Student: The target is an ASCH domain-containing protein from Alphaproteobacteria, or possibly one domain of it: MYFAYRGDARRDIRSLTTFEAILAGERTSTTRYPDWPGYGRWERLQPGEHVRFFEDRHMTGRFVDVVVDSIEPINLATCPAERLEAWSKAEGWSPAYGRRSGRQHGPGLQIRYRPV

The starting nanobody, numbered sequentially, is: QVQLQESGGGLVQAGGSLRLSCAASGSISNVLLLGWYRQAPGKQRELVAAIISGGTRQYANSVKGRFTISRDNAANTVYLQMNSLKPEDTAVYYCNVLLRLDSRNTKDYWGQGTQVTVSS

Predicted complex (target, then binder):
Amino acid sequence: MYFAYRGDARRDIRSLTTFEAILAGERTSTTRYPDWPGYGRWERLQPGEHVRFFEDRHMTGRFVDVVVDSIEPINLATCPAERLEAWSKAEGWSPAYGRRSGRQHGPGLQIRYRPV
Amino acid sequence: QVQLQESGGGLVQAGGSLRLSCAASGSISNVLLLGWYRQAPGKQRELVAAIISGGTRQYANSVKGRFTISRDNAANTVYLQMNSLKPEDTAVYYCNVLLRLDSRNTKDYWGQGTQVTVSS
């Protein structure tokens, strides 16, 4: 698996790239939607599974090994504000971006993890 | 500002050992990753071994069990102990430090590289 996404000006919360934020211990979950490429691999993850996250989509560069803590359904469009705020802290996206993403994509999976 | 200087490369027979060193000058604080990369001619640079923030050591599958990364904070130096060397380990080995400069910015620093050549 890999994270090629870079932060952009939409973030209200100061954050690094996805890879860097995971290394720093600041990003602790990732949300995936059924309409995204590769969703099936994320959907099949199990708690306790060890996963290698690559910085680069070619999977030849830097990586971080993580263990999956949980996989939970989330609807960012409709979830309670408390859940959205926790999501925002865990992923480094603004709550407003989360609501917009949820309205666009519908329900998804929140995969929580930690470096090992 | 950080400068990295590798040493310890050379020519070795297959099955032999080498120890690479990377001496850092300047301030090394808020380190996200300290690592060794290698690049063979005509190939992309690949991660060999790393120490990430929090101290966990990570290795490419091709070197696991043969290479050991370590750090001496007092000497401001990172090491790569390479045992059971194979011809496929032949490459230029680079030291890399990924530092967090502030809440939004990081900086990669790279050494000049040291050649490792493993003959059969």
């Amino acid at each position: 698996m890999y994270f090629a996404y870079r932060g952009d000006a939409r973030r209200d919360i100061r954050s690094l790239t996805t890879f860097e934020a995971i290394l720093a211990g600041e990003r602790t979950s990732t949300t995936r939607y059924p309409d995204w490429p590769g969703y099936g691999r994320w959907e099949r993850l199990q708690p306790g599974e060890h996963v290698r996250f690559f910085e680069d989509r070619h999977m030849t560069g830097r990586f971080v090994d993580v263990v999956v803590d949980s996989i939970e359904p989330i609807n960012l469009a409709t979830c309670p504000a408390e859940r959205l705020e926790a999501w925002s802290k865990a992923e480094g996206w603004s709550p407003a971006y989360g609501r917009r993403s949820g309205r666009q994509h519908g329900p998804g999976l929140q995969i929580r993890y930690r470096p090992v | 500002q950080v400068q990295l200087q590798e040493s310890g490369g050379g020519l070795v027979q297959a099955g032999g050992s080498l120890r690479l060193s990377c001496a850092a000058s300047g301030s090394i604080s808020n380190v996200l990753l300290l690592g060794w990369y290698r690049q063979a001619p005509g190939k992309q640079r690949e991660l060999v071994a790393a120490i990430i923030s929090g101290g966990t050591r990570q290795y490419a599958n091709s070197v696991k069990g043969r290479f050991t990364i370590s750090r001496d904070n007092a000497a401001n130096t990172v090491y790569l102990q390479m045992n059971s060397l194979k011809p496929e380990d032949t490459a230029v080995y680079y030291c890399n430090v990924l530092l967090r400069l502030d809440s939004r910015n990081t900086k990669d620093y790279w050494g000049q590289g040291t050649q490792v050549t493993v003959s059969s």

Tutor: Every structure and outcome here is computed, and no affinity is measured.

Student: Does the design with R100L and R104F, both in the nanobody's CDR3, lose affinity?

Tutor: Yes, predicted affinity falls sharply, and no reliable pose emerges. Binder R100 forms a salt bridge with target E26 and rests against L16, while R104 only grazes target R14, S15 and L16. Leucine cannot keep that bridge, though either change could be responsible. The starting sequence remains our template.

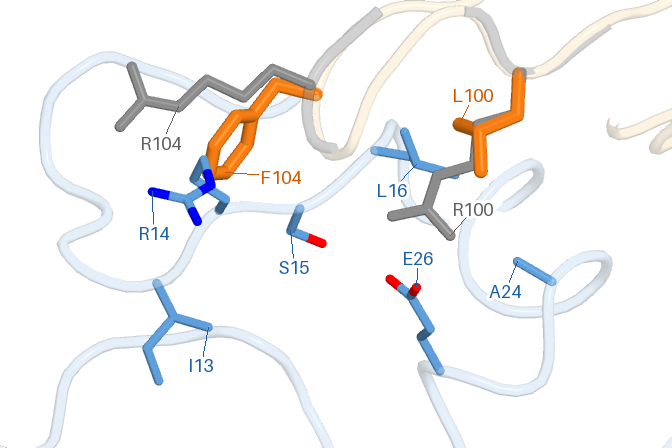
R100L and R104F overlaid on the earlier pose near target R14, S15, L16 and E26, with old side chains gray, new ones orange and target residues blue. Throughout, dashed lines are the polar contacts of just the one model drawn; the text counts only contacts that most of the models share.

Student: Is binding lost with L32V in CDR1 and Q58H in CDR2?

Tutor: Yes, modelled binding declines, so we keep the template. L32 lies against target E20, L23 and A24 on a helix, and Q58 against target V64. Shorter valine may not reach the helix, but the new pose is too uncertain to tell.

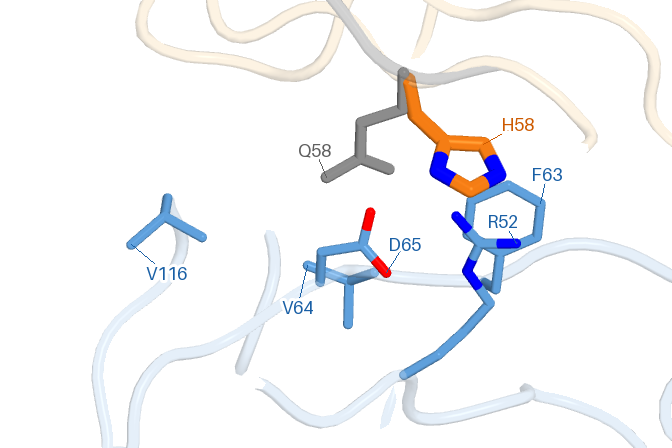
Q58H overlaid on the earlier pose beside target F63, V64 and D65.

Student: True or false: G54N and Q58N in CDR2 would boost affinity.

Tutor: True, predicted affinity goes up, and this becomes the template. G54 has no steady contact, whereas N54 hydrogen bonds to the backbone of target P115. N58 trades the V64 contact for F63 and D65, and both it and binder T56 gain hydrogen bonds to the target's V116 backbone. Small polar side chains seem to suit this end of the target chain, though the two changes share the credit.

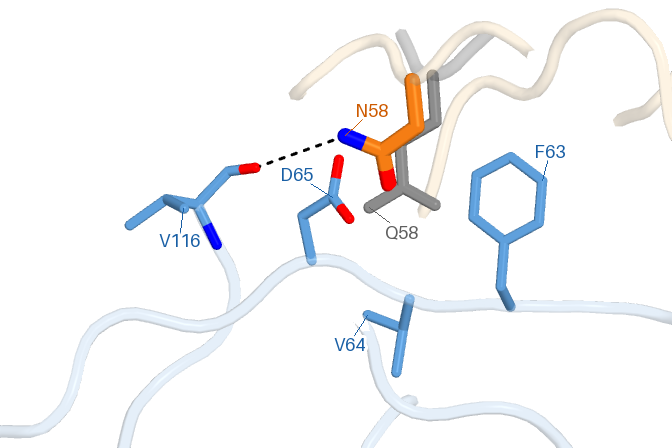
Q58N beside target F63, V64, D65 and V116.

Student: Does the design with L32I and N58E lose affinity?

Tutor: Yes, the computed loss is large, with no dependable pose. Isoleucine branches earlier than leucine and may fit poorly against target L23 and A24. Glutamate removes the amide at 58 and could bring negative charge near target D65. Either might explain it.

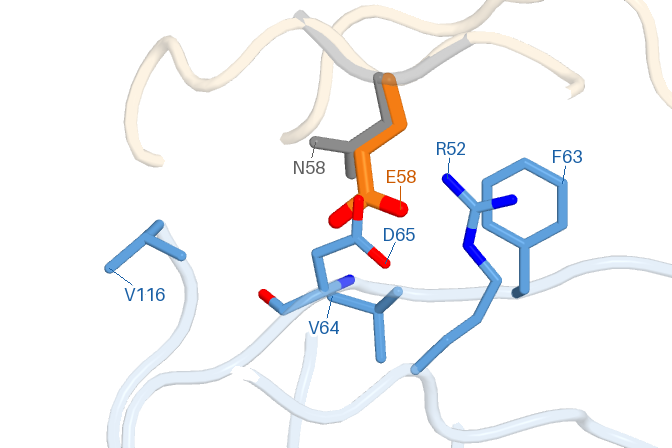
N58E overlaid on the earlier pose near target F63, D65 and V116.

Student: Is binding lost with S53G and Y59K in CDR2?

Tutor: Yes, predicted binding declines steeply, and the placement becomes uncertain. S53 hydrogen bonds to the backbone of target L23, and Y59 uses its own backbone to bond with target R52. Lysine could in principle keep that second bond, so the contacts give no complete explanation.

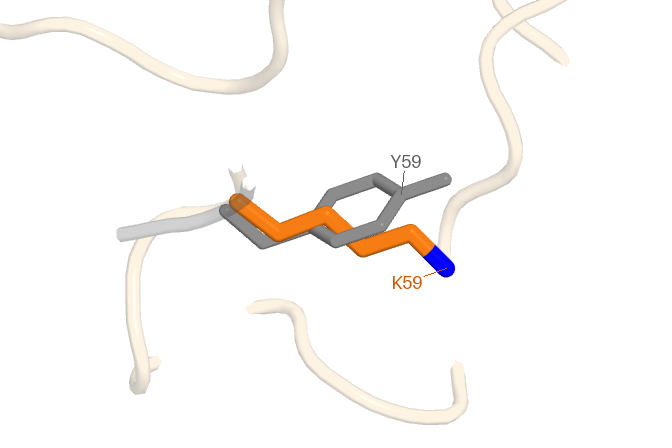
Y59K, with no target residue close enough to be drawn.

Student: True or false: L98V in CDR3 would boost affinity.

Tutor: False; expected affinity goes far down, without a trustworthy pose. L98 only brushes target E20, L23 and R62, which hardly accounts for this. Perhaps it supports the loop's shape.

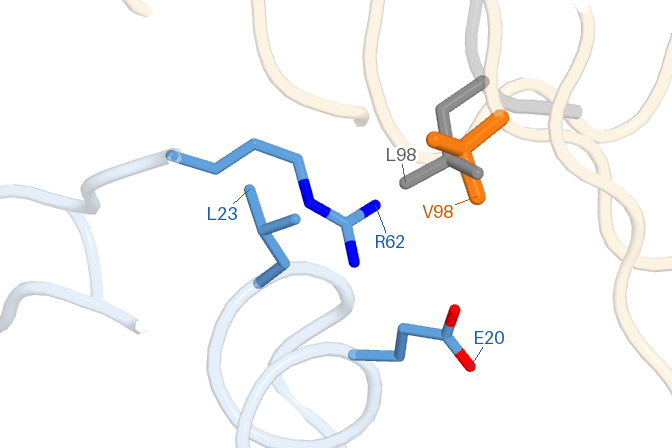
L98V near target E20, L23 and R62.

Student: Does the D108E design, also changed in CDR3, lose affinity?

Tutor: Yes, it is predicted to lose a great deal, and no convincing complex forms. D108 makes a salt bridge with target R62. Glutamate keeps the charge but adds a carbon, which suggests that the acid's exact position matters.

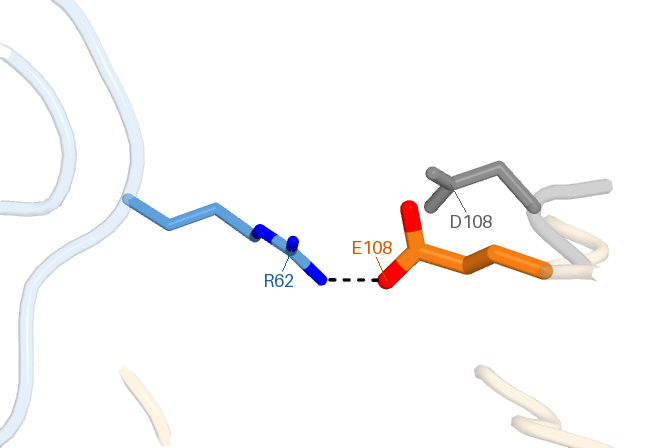
D108E beside target R62.

Student: Is binding lost with L33Y in CDR1?

Tutor: No, the prediction is a gain, and Y33 joins the template. Leucine touches only target L23. Tyrosine keeps that contact, adds F19, R62 and F63, and hydrogen bonds to the F63 backbone. Its ring probably fills a largely hydrophobic space while its hydroxyl finds a polar partner.

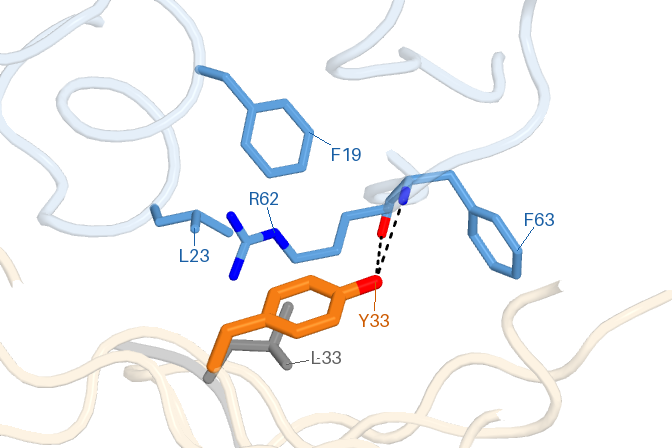
L33Y among target F19, L23, R62 and F63.

Student: True or false: D108Y would boost affinity.

Tutor: False; computed affinity drops heavily. Tyrosine lies against target R62 and hydrogen bonds to it, but the salt bridge is gone. Taken with D108E, this suggests that the position needs both negative charge and short reach.

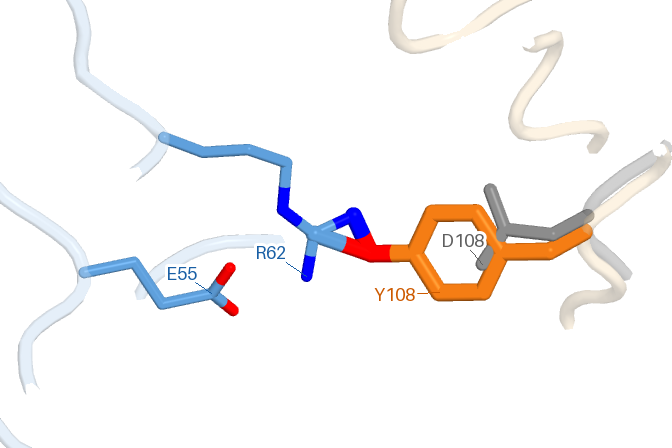
D108Y near target E55 and R62.

Student: Does the design with Y33W and S53W lose affinity?

Tutor: Yes, a large loss is predicted, with the pose unresolved. Tryptophan lacks the hydroxyls with which Y33 and S53 can bond to the backbone at target F63 and L23. Two bulky rings may also crowd the helix, but we cannot separate their effects.

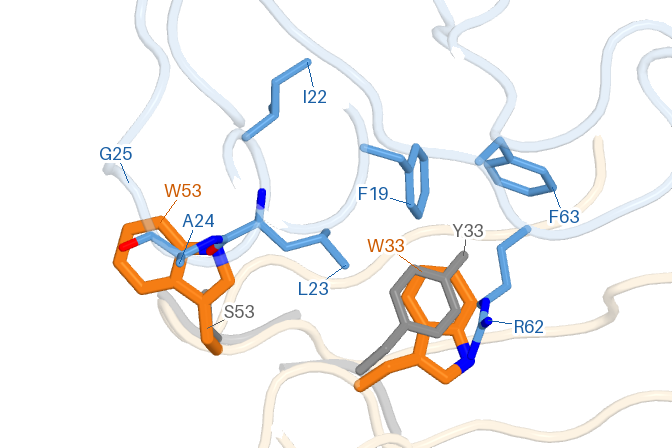
Y33W and S53W overlaid on the earlier pose around target F19, L23, A24 and F63.

Student: Is binding lost with T106Y and D108Q in CDR3?

Tutor: Yes, modelled binding weakens greatly, and no clear pose remains. T106 nestles against target E20 with a hydrogen bond, an arrangement that tyrosine may be too large for. Neutral glutamine cannot form the salt bridge to target R62, which alone might be enough.

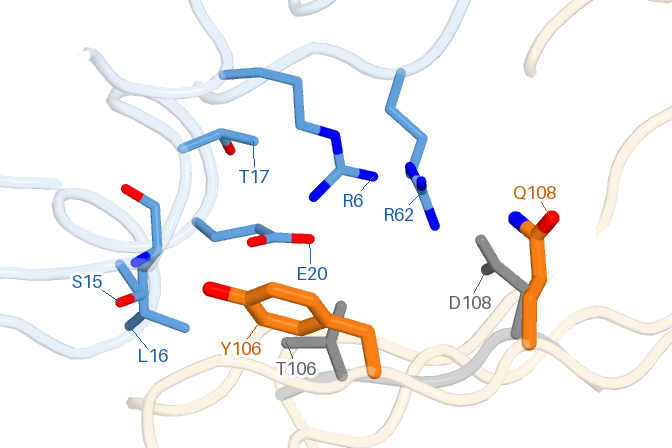
T106Y and D108Q overlaid on the earlier pose near target E20 and R62.

Student: True or false: I52L and S53K in CDR2 would boost affinity.

Tutor: True, expected affinity rises, and both enter the template. Position 52 shifts from target L23 to V64, another hydrophobic partner. K53 gives up serine's bond to the L23 backbone and lies against target A24, while binder Y33 loses touch with F19. The contacts don't clearly explain the gain, but serine's bond is evidently dispensable here.

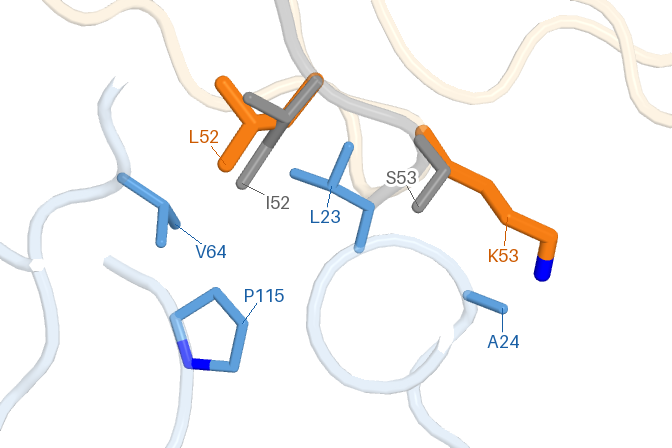
I52L and S53K near target L23, A24, V64 and P115.

Student: Does the design with L52Y and N58F lose affinity?

Tutor: Yes, predicted affinity is much lower. Y52 keeps target V64, adds L23 and F63, and bonds to the F63 backbone, while binder N96 gains a bond to target R62. But Y33 loses its hold on L23 and F63, so the tyrosines may compete for one site. F58 still touches F63 but lacks asparagine's bonds to the target backbone at D65 and V116. New contacts can come at the cost of existing ones.

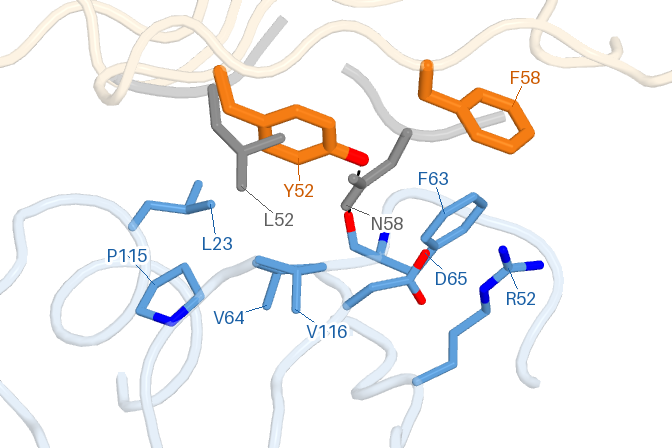
L52Y and N58F near target L23, F63, V64, D65 and V116.

Student: Is binding lost with K53L and R100L?

Tutor: Yes, computed binding declines sharply, leaving no credible pose. Leucine might replace lysine's contact with target A24, but it cannot replace R100's salt bridge to target E26. That bridge is the likelier cause, though neither change is isolated.

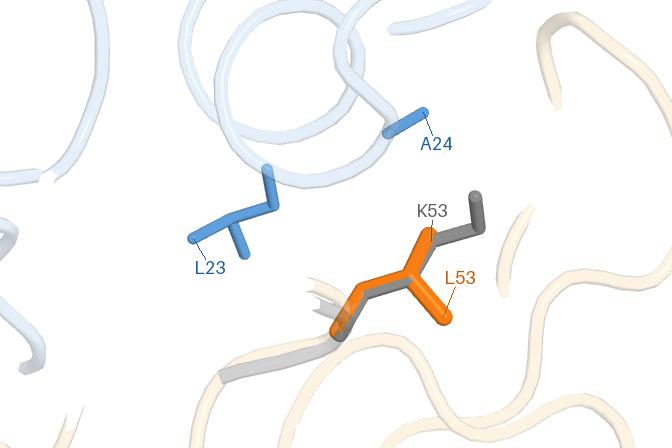
K53L overlaid on the earlier pose beside target L23 and A24.

Student: True or false: L32H and T56M would boost affinity.

Tutor: False; predicted affinity falls a long way, and the docking is unsettled. Histidine puts a polar ring where L32 meets the hydrophobic target residues L23 and A24. Methionine lacks the hydroxyl of T56, which touches target V116 and bonds to its backbone. Both could contribute.

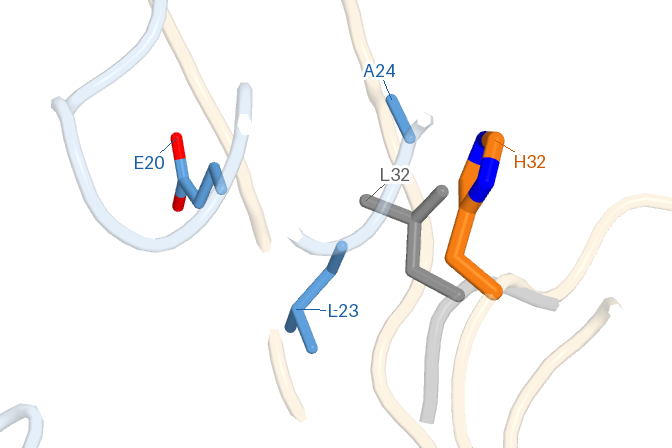
L32H overlaid on the earlier pose near target E20, L23 and A24.

Student: Does the design with R100W and D108Y lose affinity?

Tutor: Yes, the modelled loss is large, again without a firm pose. The salt bridges to target E26 and R62 both go. D108Y is already costly alone, so this says little about W100.

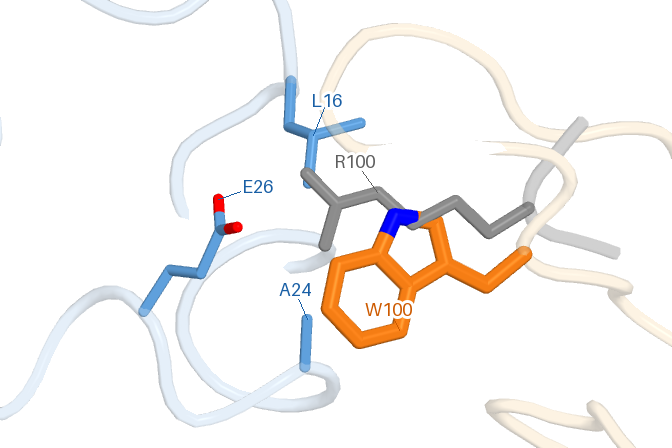
R100W near target L16, A24 and E26.

Student: Which design comes out best overall?

Tutor: The template carrying L33Y, I52L, S53K, G54N and Q58N. It is predicted to bind far better than the start, with a moderately confident interface.

Its sequence is: QVQLQESGGGLVQAGGSLRLSCAASGSISNVLYLGWYRQAPGKQRELVAAILKNGTRNYANSVKGRFTISRDNAANTVYLQMNSLKPEDTAVYYCNVLLRLDSRNTKDYWGQGTQVTVSS

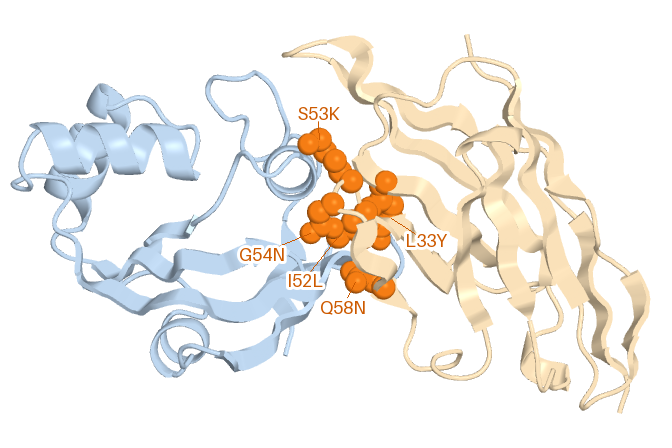
The final complex, with the target pale blue, the binder pale orange and side chains that differ from the start as orange spheres.

Student: What does this target want from a binder?

Tutor: The predictions favor hydrophobic cover for target L23, A24, F63 and V64, supplied by binder L32, Y33, L52 and framework L47, with K53 beside A24. Tyrosine at 33 has the clearest support, combining packing with a backbone hydrogen bond. They also favor small polar residues at binder 54, 56 and 58, bonding to the target backbone at P115, V116 and D65.

In CDR3, they favor aspartate at 108 for target R62 and leucine at 98. Arginine at 100 for target E26 and threonine at 106 for E20 look useful too, although neither is changed alone. They disfavor lengthening or neutralizing D108, shortening L98 and, on the evidence of paired changes, replacing L32, putting acid or a ring at 58, or crowding Y33 with further aromatic side chains.